Interviewer: The target is a phage gp6-like head-tail connector protein, possibly one domain of it, and the binder is a nanobody.

Target sequence: MEETKQFHPLLAVFKERMKIFHDAEDGNLSRMLTSSEKAILDLTGAFDLSDSRTEELVLERARYLYNDQVEFFFTNFQGELLELSLQNHPIGGKEC

Starting nanobody sequence: EVQLVESGGGLVQAGGSLRLSCVASGISIELKVMAWYRQPPGNERDWVATILGGLSAYADSVKGRFTVSRDNAKNTLYLQMNSLEPEDTATYYCWDVRNKIWGQGTLVTVSS

Here is the predicted structure of the unmutated complex.
Amino acid sequence: MEETKQFHPLLAVFKERMKIFHDAEDGNLSRMLTSSEKAILDLTGAFDLSDSRTEELVLERARYLYNDQVEFFFTNFQGELLELSLQNHPIGGKEC
Amino acid sequence: EVQLVESGGGLVQAGGSLRLSCVASGISIELKVMAWYRQPPGNERDWVATILGGLSAYADSVKGRFTVSRDNAKNTLYLQMNSLEPEDTATYYCWDVRNKIWGQGTLVTVSS
């Protein structure tokens, strides 16, 4: 009987990107990805991660968080965050 | 409870200037994406300007004439409107991207 573990869907991609080849931190990494997803969705107004730019921002924020540098993420990505937010702005009569 | 209240609208002659204010309560506007929209009479709401951190973006029709800014101490968003044209006549709304909340609007009428 195997326990079902619910890790963030980007965990495998994130570990590959960070060159993490062990599973010892999987819970912590998943938590960082979950925290980062919420932050990016809240900030940009995106509904989900279907846009690859939204996904990339989640991965980048998680990378900053993992490296104990998250306080620099906002400043470094203001331009990308603004652009993505503008795409999610309501447009009267267009997307009803 | 989050509320946004716009003010500063009124009647102004073409070429004039006006500054709109949006006072937020129940939420801090610091480090948030905040926007101005406008709704001309009988038309849909149009995006005007957005601010995030030290960056801002503007619709082409207002670029160079309008400036969005904020005062974090007063939790207030501003829209400085210069070189106003009759086509700028609209009800102006501030909008909170995260909570998807609109203010009640302030009417700007630009006479020729």

Where is the site?

Designer: It is largely helical, taking in target Asp42 and Leu43 and a stretch from Phe74 into the loop bearing His89 and Pro90. Numbering is sequential along each chain, rather than by an antibody scheme. Every structure and outcome here is a computed prediction, with nothing measured in a lab.

Interviewer: The starting nanobody is our baseline, the best design so far. Its Leu31 in CDR1 rests on target Phe74, while Thr50 in CDR2 meets target Leu82 and Leu86 and hydrogen-bonds to His89. What is the binding outcome of L31F/T50F?

Designer: Severely impaired, by prediction, and no reliable pose emerges. Phenylalanine cannot make threonine's hydrogen bond, and either ring might crowd the interface.

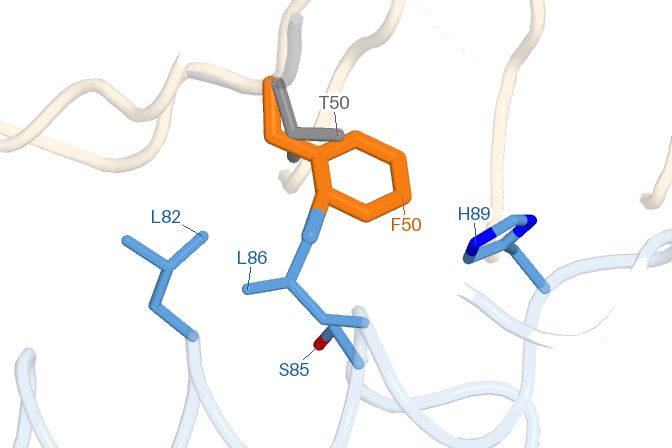
T50F near target Leu82, Leu86 and His89, with the old side chain gray, the new one orange and target residues blue. Throughout, dashed lines are the polar contacts of just the one model drawn; the description keeps to bonds found in a majority of the models.

Interviewer: In CDR2, Leu52 lies against target Phe74, Leu81 and Leu82, and Gly53 grazes Phe74 and Gln78. Which way does L52F/G53R shift affinity?

Designer: Predicted affinity drops steeply, again without a trustworthy pose. Extra bulk or a charge may suit this greasy patch poorly, but the two effects cannot be separated.

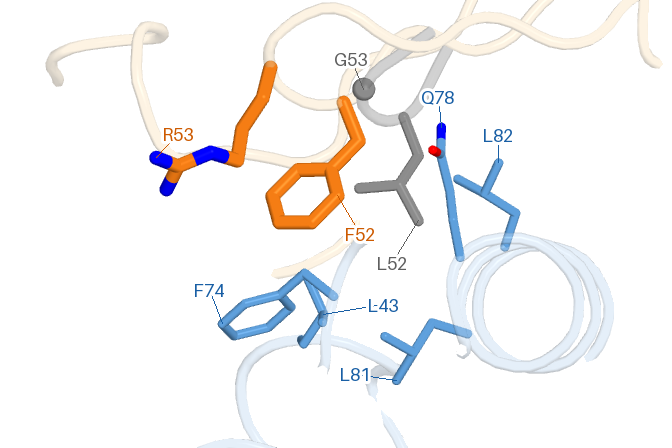
L52F/G53R beside target Phe74, Gln78, Leu81 and Leu82.

Interviewer: G53L/G54A changes that same glycine and its neighbor, whose backbone hydrogen-bonds to target Gln78. Does the variant keep, gain or lose binding?

Designer: It is expected to gain, and becomes the baseline. Leu53 settles against target Phe74 and Gln78, while Ala54 keeps the backbone bond. Leucine plausibly covers hydrophobic surface that glycine leaves bare, though this pair alone cannot assign credit.

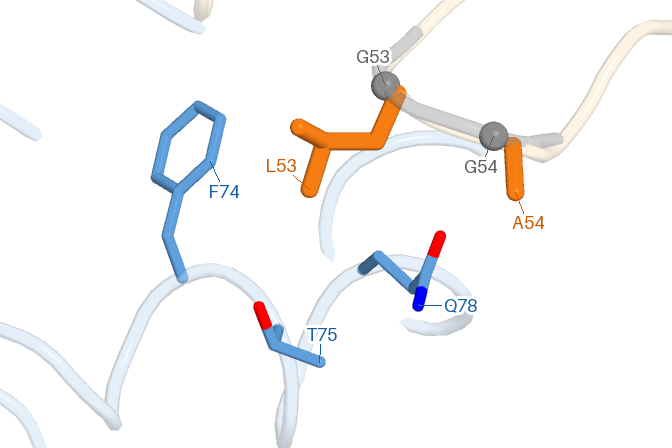
G53L/G54A with target Phe74, Thr75 and Gln78.

Interviewer: Arg98 in CDR3 leans on target Asp42. Does R98T gain or lose affinity against the baseline?

Designer: It gains predicted affinity and is carried forward. Thr98 still rests on Asp42 and adds a hydrogen bond to its backbone. That short, well-placed link seems worth more than a positive charge near the aspartate.

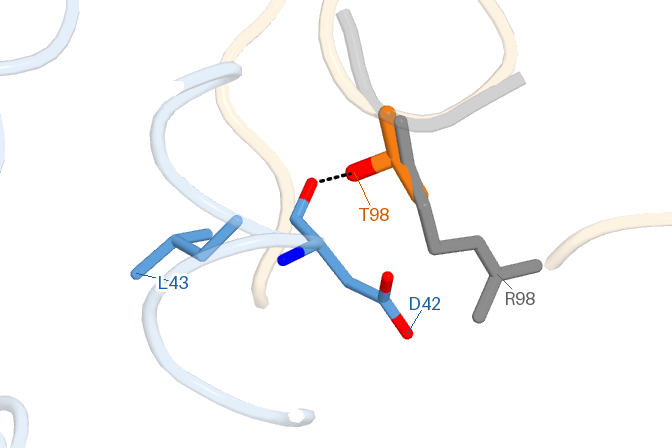
R98T next to target Asp42 and Leu43.

Interviewer: Leu52 now contacts target Gln78, Leu81 and Leu82, and Val97 in CDR3 touches target Thr44. Would L52V/V97H be a step backward?

Designer: Yes, modelled binding worsens, so the baseline stays. Val52 meets target Phe74 but gives up Leu81, and His97 only skims its surroundings. Target His89 trades a hydrogen bond with binder Thr50 for one with Tyr37. The interface appears to shift, and either substitution could be responsible.

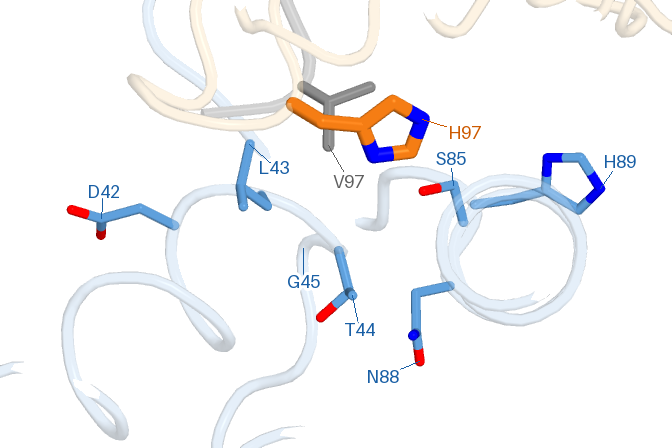
V97H among target Leu43, Thr44, Gly45, Ser85 and Asn88.

Interviewer: In CDR1, Lys32 brushes target Leu43, and Val33 sits against Leu43 and Ser85. How would you characterize K32R/V33P?

Designer: Predicted binding improves, giving a new baseline. Pro33 keeps valine's partners, and Arg32 lightly touches target Asp42. Binder Thr50 now presses on target His89, and Val97 leaves Thr44 for Asn88 and His89. Proline may stiffen the loop, or arginine may favor the nearby acid.

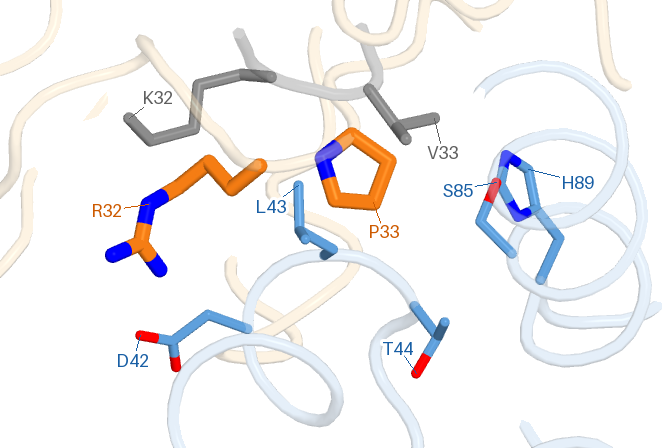
K32R/V33P facing target Asp42, Leu43 and Ser85.

Interviewer: Ala54 bonds to target Gln78 through its backbone. In which direction does the reversion A54G move affinity?

Designer: Neither; predicted affinity is about the same, and the baseline keeps alanine. The bond survives, as it needs no side chain, although binder Val97 loses target Asn88. This suggests that Leu53 supplies most of the gain from G53L/G54A.

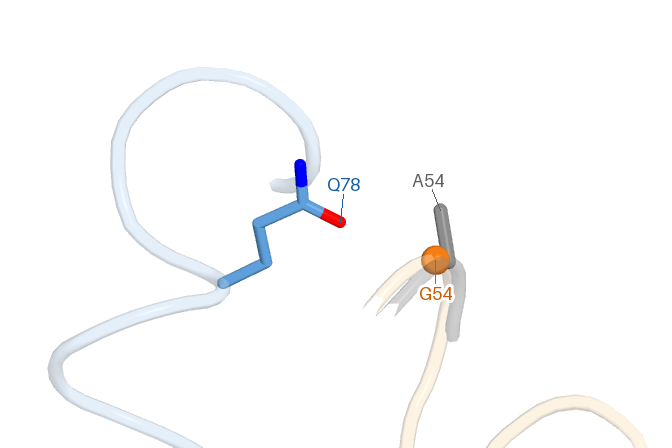
A54G beside target Gln78.

Interviewer: Leu31 still rests on target Phe74, and Thr98 holds the Asp42 backbone. Is L31P/T98E expected to keep, gain or lose binding?

Designer: It likely loses a great deal. Pro31 has no stable contact, and Glu98 forfeits the hydrogen bond while bringing a negative charge close to target Asp42. Binder Tyr37 also loses its bond to the target Pro90 backbone. Both charge repulsion and lost packing could contribute.

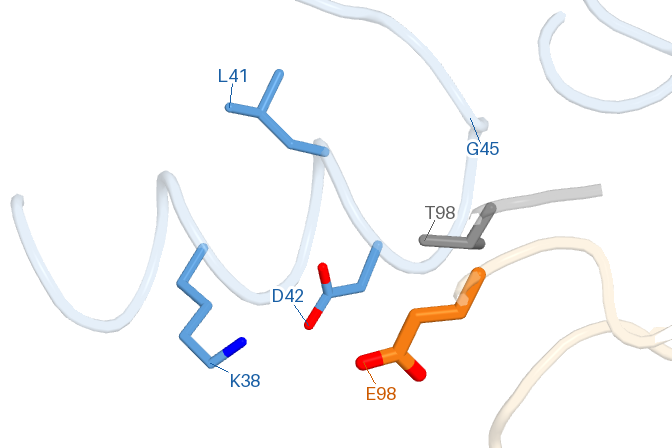
T98E near target Lys38, Leu41, Asp42 and Gly45.

Interviewer: Pro33 nestles against target Leu43 and Ser85. Does P33R raise or lower affinity?

Designer: It lowers predicted affinity sharply, and no dependable pose is found. Valine and proline both fit here, so a long, charged side chain is probably too much for the space.

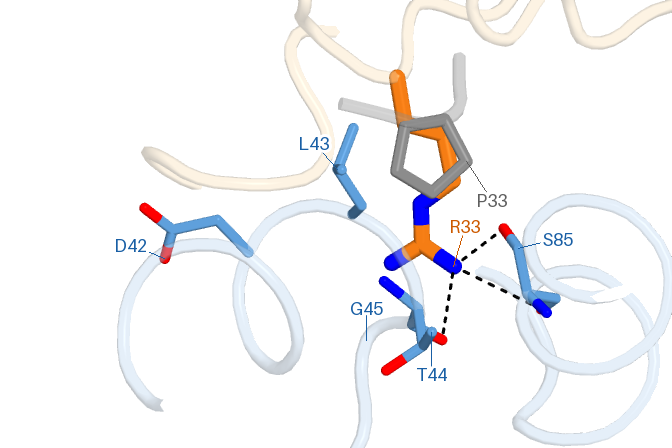
P33R with target Asp42, Leu43 and Ser85.

Interviewer: L31I/A35E alters the leucine on target Phe74 and a CDR1 alanine that scarcely reaches target His89. Is that a step backward?

Designer: Yes, a large one in the prediction. Glu35 hydrogen-bonds to His89, but Ile31 leaves Phe74 and only grazes target Leu43. Binder Tyr37 swaps its Pro90 bond for one to His89, and Pro33 loses target Ser85. The new bonds may not repay the disturbed packing or the cost of burying a charge.

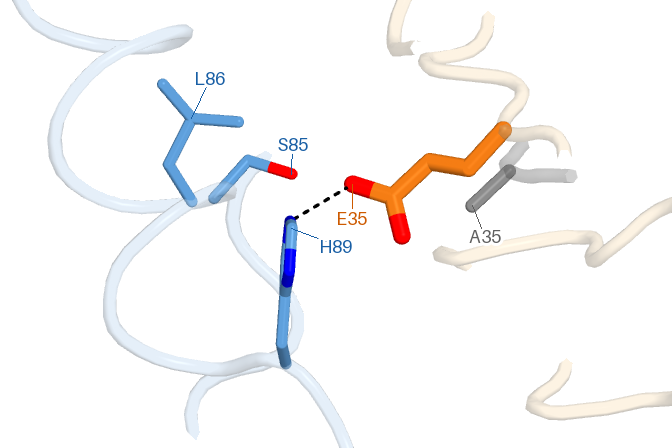
A35E beside target Ser85, Leu86 and His89.

Interviewer: Leu53 now lies against target Leu43, Phe74 and Gln78. What is the outcome of L53F?

Designer: Predicted binding is impaired. Phe53 keeps all those partners, but binder Thr50 no longer presses on target His89, and Val97 loses Asn88. The larger ring may nudge the nanobody out of its best seating.

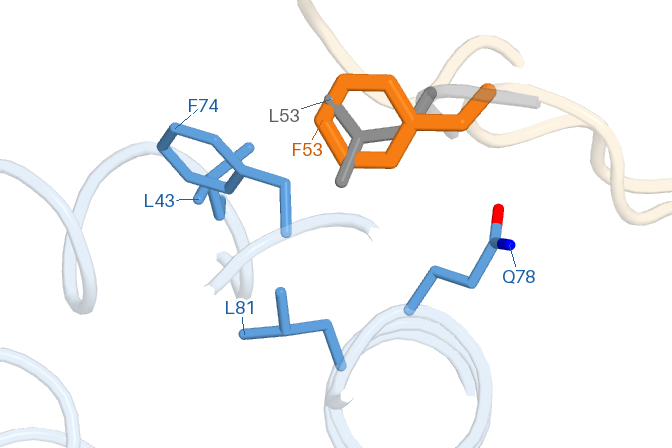
L53F against target Leu43, Phe74, Gln78 and Leu81.

Interviewer: Thr98 both rests on target Asp42 and bonds to its backbone. Which way does T98S shift affinity?

Designer: Far downward, as modelled. Ser98 keeps the hydrogen bond but loses the packing, and binder Val97 slips from target Asn88. Threonine's extra methyl group apparently matters, perhaps by filling space and steadying the hydroxyl.

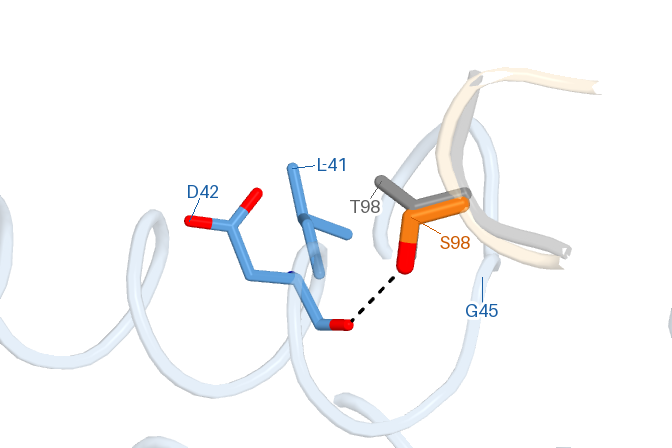
T98S near target Leu41, Asp42 and Gly45.

Interviewer: Val97 contacts target Asn88 and His89. Should V97G keep, gain or lose binding?

Designer: It is predicted to gain, and becomes the baseline. Gly97 itself hardly touches target Gly45, but binder Trp95 now rests on His89, and Lys100 reaches Gly45. Removing the side chain may let CDR3 settle so that its other residues fit better.

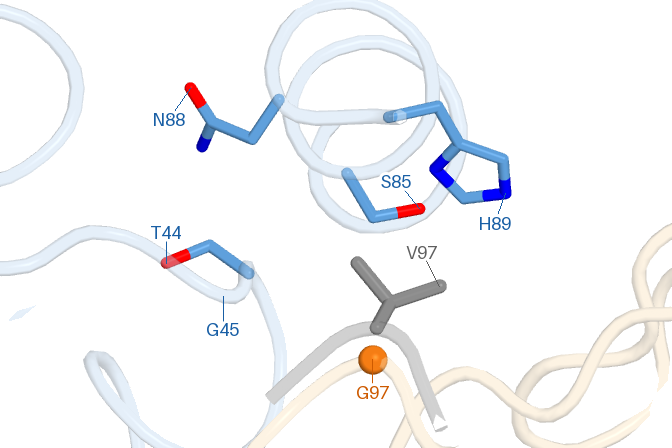
V97G among target Gly45, Ser85, Asn88 and His89.

Interviewer: Arg32 brushes target Asp42 and Leu43, and Thr98 retains its backbone bond to Asp42. Does R32K/T98W gain or lose affinity?

Designer: It loses heavily in the prediction. Lys32 makes no lasting contact, and Trp98 covers Asp42 and Leu43 without the bond. Binder Leu31, Pro33 and Leu53 lose target Phe74, Ser85 and Leu43, respectively. Tryptophan might wedge the surfaces apart, though its effect is not isolated.

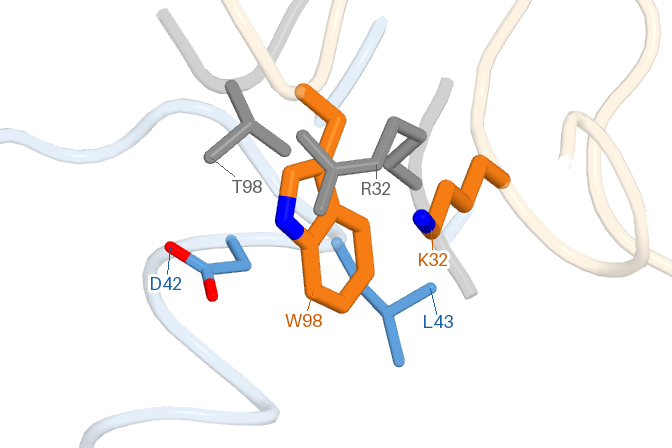
R32K/T98W at target Asp42 and Leu43.

Interviewer: R32H/T98Q replaces the same two residues beside target Asp42. Would that set the binder back?

Designer: Yes, computed binding is far worse. His32 has no steady partner. Gln98 touches and hydrogen-bonds to Asp42, but threonine's link to the backbone is gone. A longer, more flexible side chain may be a poorer anchor, and losing arginine could also matter.

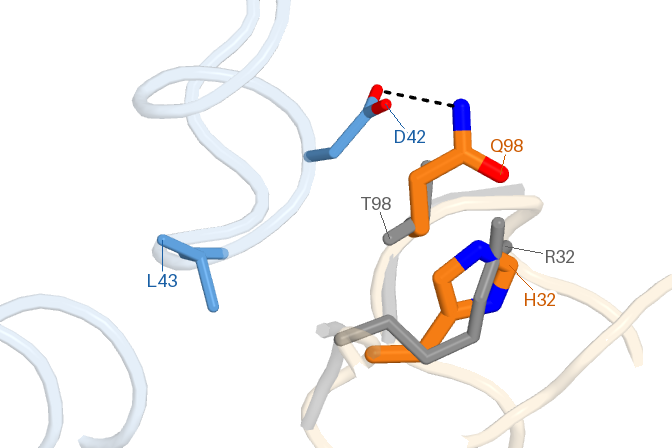
R32H/T98Q at target Asp42 and Leu43.

Interviewer: Leu52 sits on target Leu81 and Leu82, with Thr98 still on Asp42. How does L52M/T98F fare?

Designer: Predicted binding is greatly impaired. Met52 keeps both leucines, while Phe98 touches Asp42 but cannot make threonine's bond. Binder Thr50 loses its hold on target His89, and Leu53 leaves Leu43. The missing hydroxyl at 98 is a plausible cause, but methionine may share the blame.

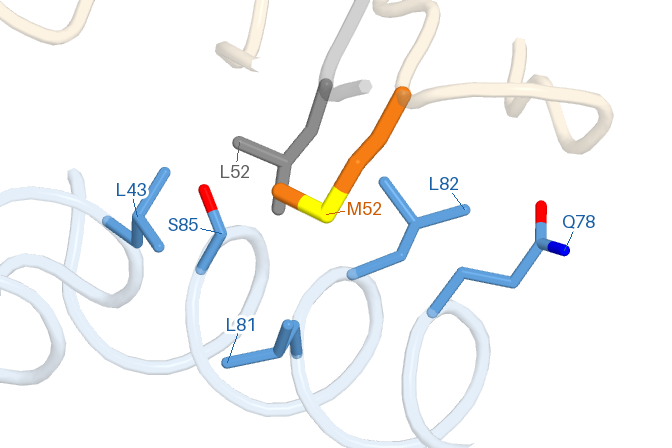
L52M near target Gln78, Leu81 and Leu82.

Interviewer: Which design is best overall?

Designer: The one carrying K32R/V33P/G53L/G54A/V97G/R98T. It is predicted to bind far better than the start, with a confidently modelled interface.

Final nanobody sequence: EVQLVESGGGLVQAGGSLRLSCVASGISIELRPMAWYRQPPGNERDWVATILLALSAYADSVKGRFTVSRDNAKNTLYLQMNSLEPEDTATYYCWDGTNKIWGQGTLVTVSS

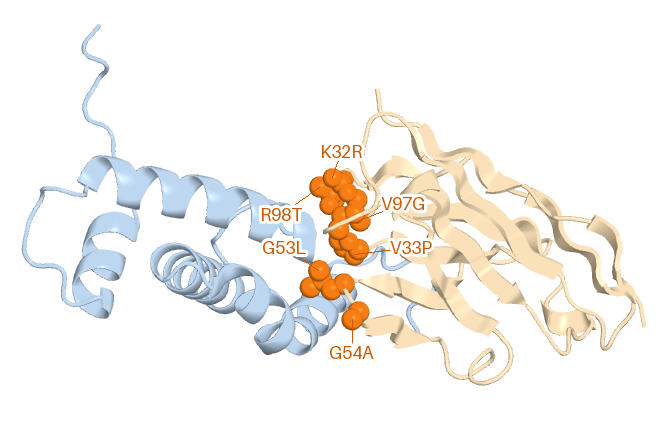
The final complex, with the target pale blue, the binder pale orange and side chains that differ from the start as orange spheres.

Interviewer: What does this target want from a binder?

Designer: The predictions favor medium-sized aliphatic side chains on its hydrophobic face: binder Leu31 on target Phe74, Leu52 on Leu81 and Leu82, Leu53 across Leu43, Phe74 and Gln78, and Leu55 on Gln78 and Leu82. Compact Pro33 suits target Leu43 and Ser85. Position 54 bonds to Gln78 through its backbone and accepts alanine or glycine.

Around target His89 and Pro90, the favored design uses binder Tyr37, Trp95 and Trp102, with Thr50 hydrogen-bonding to His89 and Trp47 on nearby Leu86. At target Asp42, the predictions prefer threonine at 98, which supplies both packing and a backbone bond. Glycine at 97 seems to leave room for Trp95 and for Lys100, which bonds to the target Gly45 backbone.

They argue against arginine at 33, phenylalanine at 53 and even serine at 98. With less certainty, because those substitutions come in pairs, they also discourage acidic residues at 35 or 98, aromatic rings at 50 or 98, and replacing Leu31, Arg32 or Leu52.